Designing a minibinder against a bacterial acetyltransferase-like enzyme

The starting design is a 64-residue minibinder that lays a helix and two strands against its target, a bacterial acetyltransferase-like enzyme of the isoleucine patch superfamily.

Target sequence: MSYFFDQTIFVLRFRYLKKVSSWLKRKFWMVMGMKIGKGTFIPKLHVTWPHQVAIGHNCKIEQDVYFKFDGIWKAGPAIVIGNNVFIGANCEFNISESISIGNDCLIASGSRFIDHDHGTKLNKLMRQQPAKHGPIVIGNDVWIGCNTTVLKGVGIGDGAIIAAGAVVTKSVLPNEIWAGVPAKKIGERK

Starting design: EKLVEVKDPKDAKGLKGVAAFALKLKKQSNKDYSGSIRAVDEDGNLVRVKYVVKDGKAYIKKLD

The structures are computed, and every gain or loss comes from comparing predicted interfaces rather than from measurement.

On the binder's helix, F21 rests on target V137 and G155 to G157, L25 covers target L173 and P174, and K16 forms a salt bridge with target E97. On the first strand, S36 and R38 make backbone hydrogen bonds to target N140 and S100. On the second, L46 lies against target A54 and V80. Each step mutates the baseline, the best design so far, and is compared with it. Mutations always refer to the binder.

The first step, V18K+V40I, gives a predicted loss. Helix residue V18 only grazes target V137, while V40 on the first strand sits against target P77. The variant cannot be placed reliably, so either the new charge or the added bulk could be responsible.

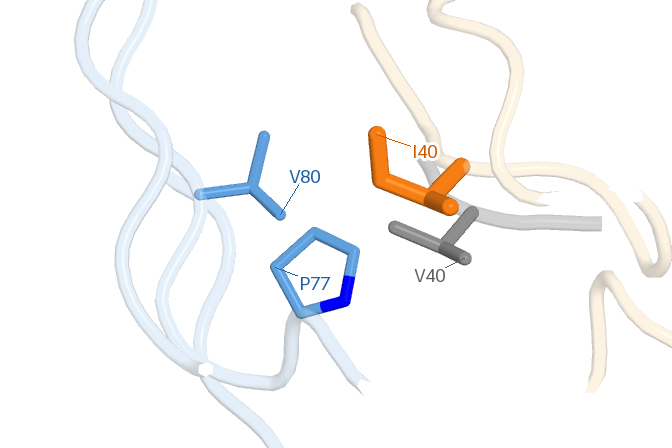
V40I near target P77 and V80, with the old side chain gray, the new one orange and target residues blue. In every panel, a dashed line is a polar contact in that particular model; the discussion ignores those that don't recur across predictions.

K16Y+L25I+S29Y also brings a predicted loss. It removes the charge that pairs with target E97 and reshapes both L25 and loop residue S29, which meet target L173. With the resulting pose uncertain, these effects cannot be separated.

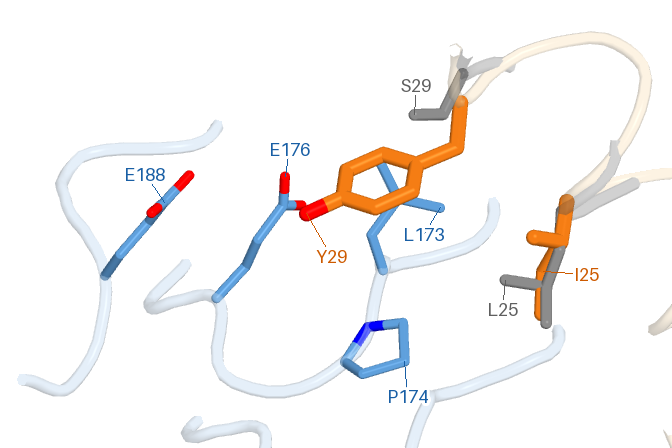
S29Y and L25I near target L173 and P174, with the variant laid onto the earlier design's pose.

F21K+K24A is a predicted loss, with no dependable pose. A charged side chain replaces the ring covering target G155 to G157, and alanine cannot make K24's hydrogen bond to the backbone of target G153. Either could weaken the helix's hold.

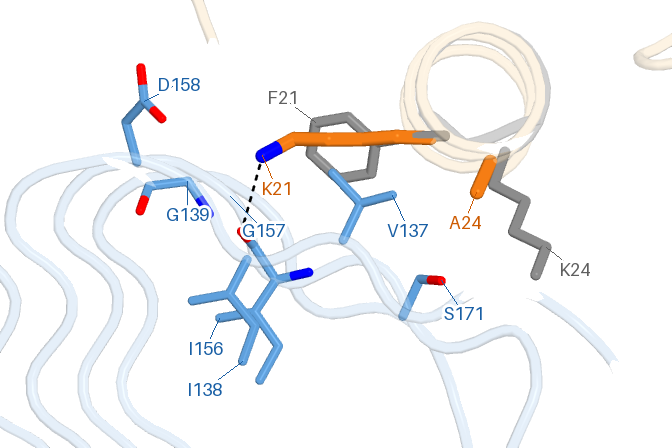
F21K and K24A near target V137, I156, G157 and S171.

For S29N+R38Y+Y51D, the prediction is a loss and the placement is unclear. Tyrosine displaces the arginine that bonds to the backbone of target I81. On the second strand, Y51 had hydrogen-bonded to target D158, which an aspartate might instead repel.

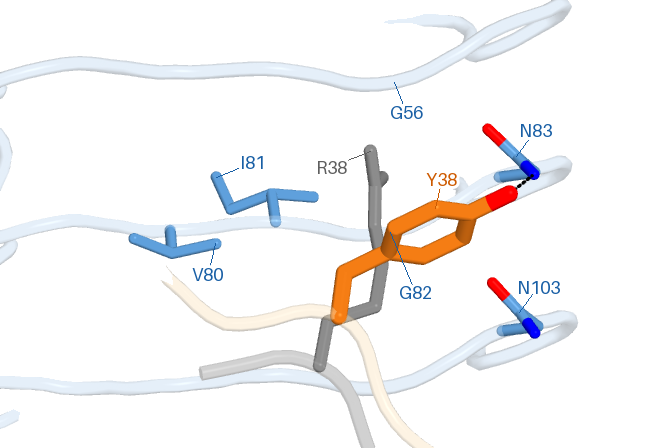
R38Y near target V80, I81 and G82.

K24R+Q28S+Y51K produces a large predicted loss. It alters the helix's link to target G153, shortens a residue that skims target S171 and L173, and replaces Y51. Lysine could in principle pair with target D158, but no trustworthy pose emerges to show it.

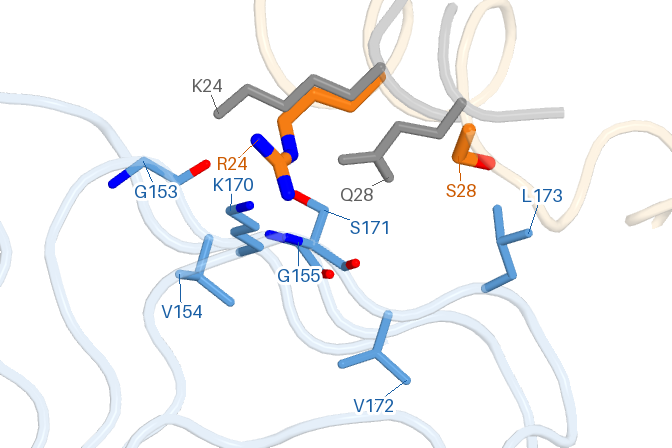
K24R and Q28S near target G153, S171 and L173, with the variant laid onto the earlier design's pose.

G44Y alone leads to a predicted loss. This second-strand glycine brushes target K35, G76 and P77. A large ring may not fit beside that loop, although the variant's position is too uncertain to confirm crowding.

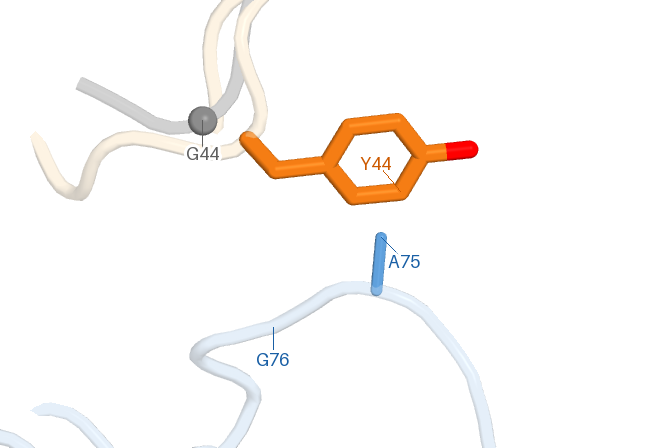
G44Y near target A75 and G76, with the variant laid onto the earlier design's pose.

Y33W+Y51W comes out as a predicted loss, again without a settled pose. Y33 on the first strand lies against target P174, and Y51 bonds to target D158. Tryptophan keeps both aromatic but is bulkier and lacks the hydroxyl.

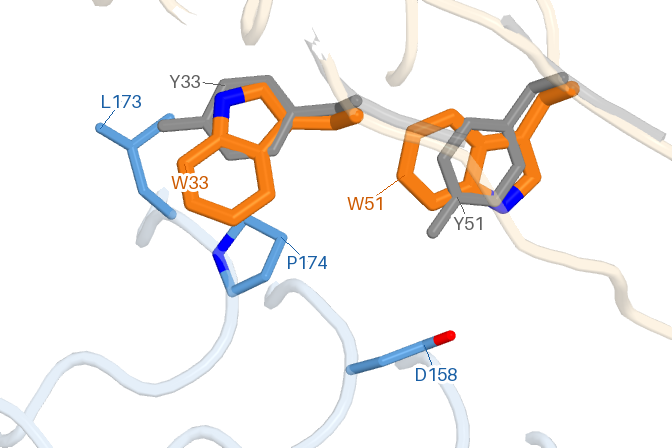
Y33W and Y51W near target D158, L173 and P174.

L46V yields a predicted gain and becomes the baseline. Leucine touches target A54 and V80, whereas valine touches only V80, so added contact does not explain it. Valine's preference for strands may help.

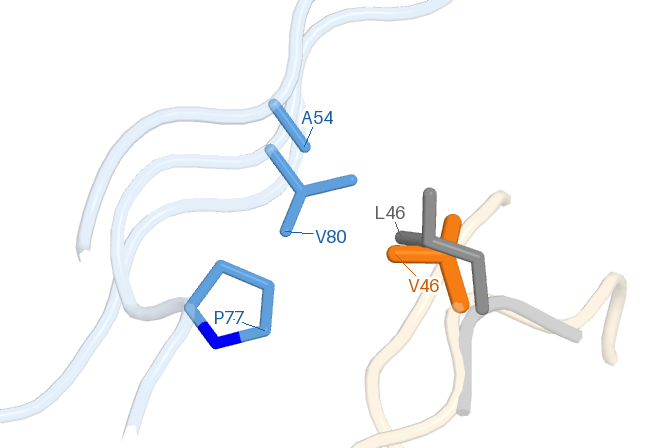
L46V near target A54, P77 and V80.

S29Y+R38T+V46L leaves the prediction about level, and the baseline stays. Y29 still meets target L173, and L46 meets target V80. T38 trades arginine's contacts, including the backbone bond to target S100, for target G102 and N140. The binder shifts, adding helix contacts with target P135 and S171 but losing K16's salt bridge and part of F21's footing. These changes may cancel.

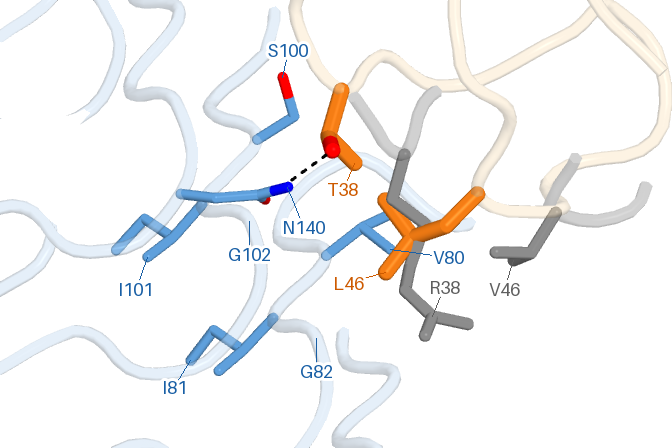
R38T and V46L near target V80, S100, G102 and N140.

R38N makes essentially no predicted difference and is not kept. Asparagine gives up packing against target V80 and G82 but preserves the backbone bond to target S100, while binder I37 picks up target G139. Arginine's long, charged side chain appears dispensable.

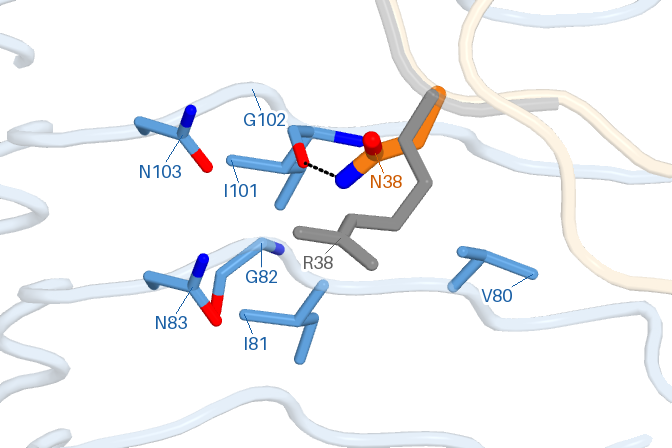
R38N near target V80, G82 and I101.

Y51F results in a predicted loss, and the binder can no longer be placed with confidence. Only the hydroxyl that bonds to target D158 is removed, suggesting that this group matters. That fits the earlier losses involving position 51.

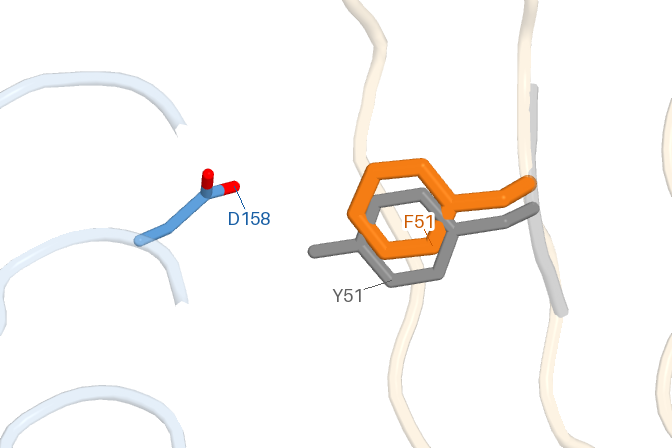
Y51F near target D158.

With G44N comes a predicted gain, and it is carried forward. Asparagine only brushes target A75, G76 and P77, so the contacts explain little. Given the tyrosine result, this spot may suit a modest polar side chain better than a bulky ring.

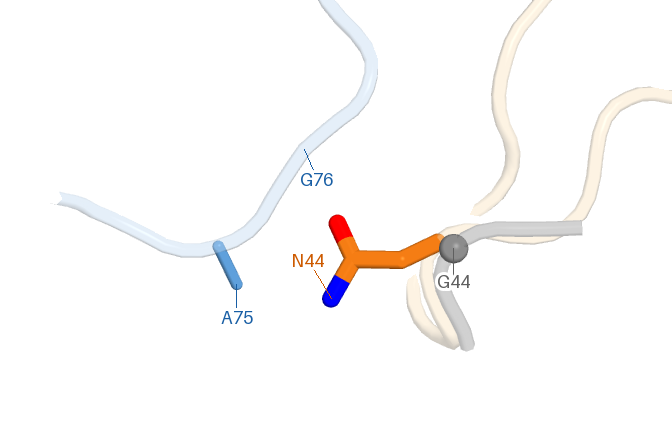
G44N near target A75 and G76.

A20Q+S36D+R38N earns a predicted gain, and all three join the baseline. Where A20 had no steady contact, glutamine reaches from the helix to target P135 and bonds to the backbone of target G153. D36 keeps the backbone bond to target N140. N38 holds target V80 and S100, drops target G82 and N103, and bonds to the backbone of target I101. Since R38N alone was neutral earlier, Q20 is a plausible contributor, though it is not isolated.

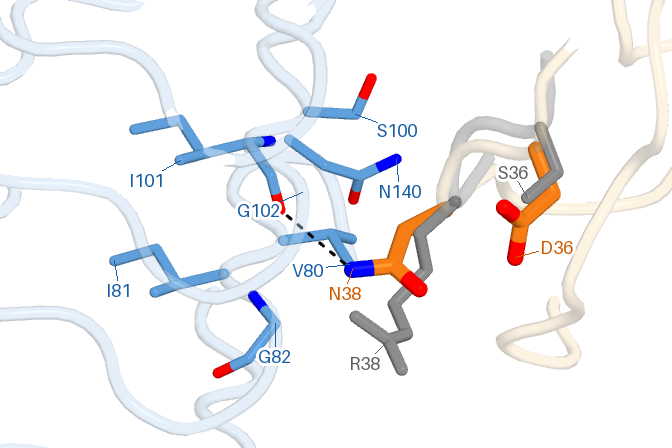
R38N and S36D near target V80, S100, I101 and N140.

I37F+N38D+R48Q causes a large predicted loss. F37 adds target I138 to its contacts with V137 and G139, but D38 retains only the backbone bond to target S100, and Q48 loses arginine's faint contacts. Unlike asparagine, aspartate has no side-chain hydrogen to donate to a backbone carbonyl. Binder Q20, Q28 and S29 also lose contacts, perhaps because the bulkier ring tilts the binder.

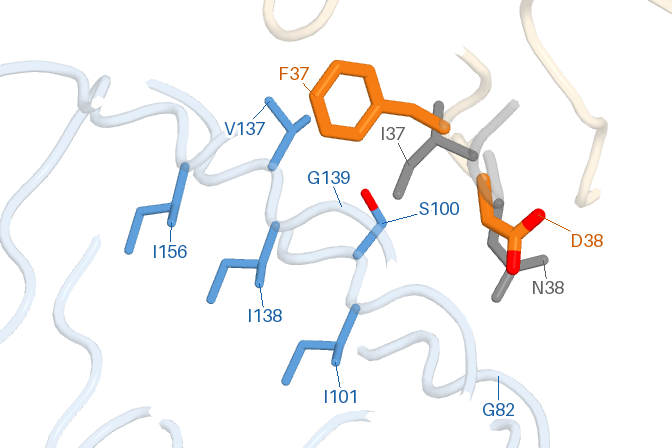
N38D and I37F near target S100, I101, V137 and I138.

K24E+Q28K+I37L delivers a predicted gain and is adopted. Position 24 moves its hydrogen bond from the backbone of target G153 to target S171, and K28 keeps glutamine's bond to that serine's backbone. L37 holds target V137 but releases G139, while binder F21 and S29 lose target V137 and L173, respectively. The contacts offer no clear reason, though E24 and K28, a turn apart, might stabilize the helix.

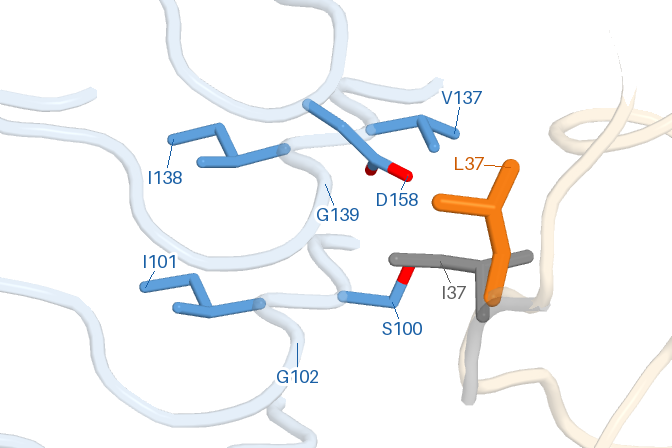
I37L near target V137, I138 and G139.

L15F+E24Y adds a predicted gain, and both mutations are kept. Loop position 15 has no steady target contact before or after. Y24 lies against target S171 and L173 and bonds to the S171 backbone, a link that K28 loses. Combining ring packing with a hydrogen bond is the likelier explanation, but F15 could contribute indirectly.

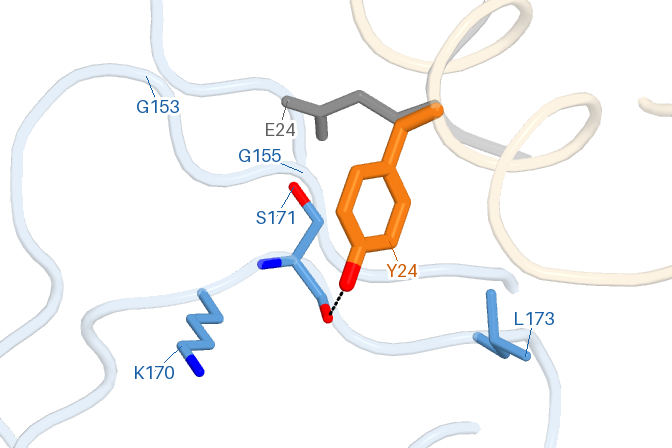
E24Y near target K170, S171 and L173.

L25T leaves the prediction roughly unchanged, so leucine stays. Threonine still touches target L173, suggesting that a smaller side chain suffices, at least with Y24 covering the same residue.

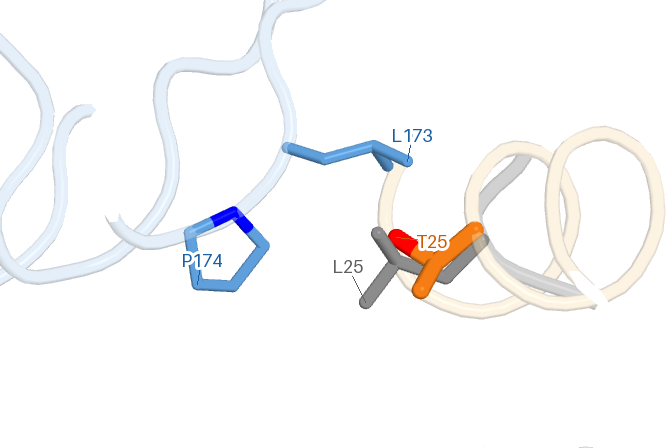
L25T near target L173 and P174.

F21T incurs a large predicted loss. Phenylalanine spreads across target G155, I156, G157 and S171, whereas threonine merely grazes target V137 and G155. Glycines leave the backbone exposed, and a broad ring probably covers it as a short side chain cannot. This agrees with the loss from F21K+K24A.

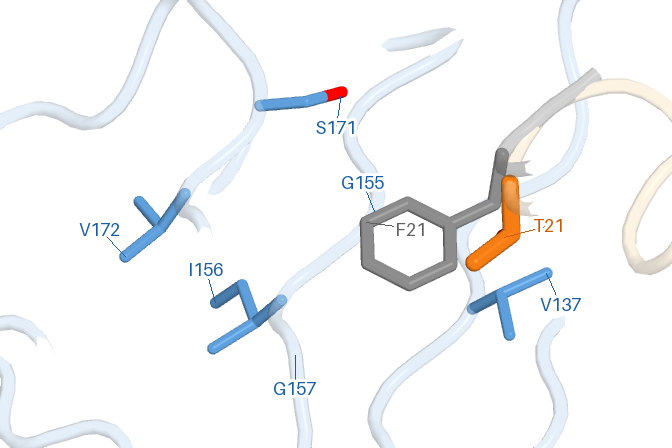
F21T near target G155, I156, G157 and S171.

The best design overall carries L15F+A20Q+K24Y+Q28K+S36D+I37L+R38N+G44N+L46V. It shows a large predicted gain over the start, and its modelled interface is confident.

Final design: EKLVEVKDPKDAKGFKGVAQFALYLKKKSNKDYSGDLNAVDEDNNVVRVKYVVKDGKAYIKKLD

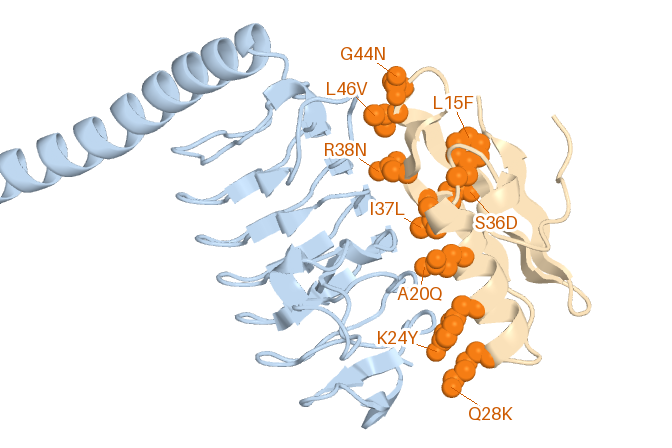
The final complex, with the target pale blue, the binder pale orange and side chains that differ from the start as orange spheres.

On the binder's helix, the predictions favor an aromatic ring at 21 over target G155 to G157. Around it, the best design has tyrosine at 24 against target S171 and L173, glutamine at 20 bonding to the target G153 backbone, and lysine at 16 pairing with target E97, though none of these three is tested alone. Position 25 accepts leucine or threonine.

Along the binder's strands, they favor backbone hydrogen bonds from 36 and 38 to target N140 and S100, an aliphatic residue at 37 on target V137, valine at 46 on target V80, and asparagine at 44 beside target G76. Y33 and V40 remain against target P174 and P77. Tyrosine is preferred at 51, even though its bond to target D158 is not among the final design's main contacts.

The clearest things to avoid, according to these predictions, are shrinking F21, removing Y51's hydroxyl and placing a bulky ring at 44. Phenylalanine at 37 and aspartate at 38 are also suspect, but they are seen only together and alongside R48Q.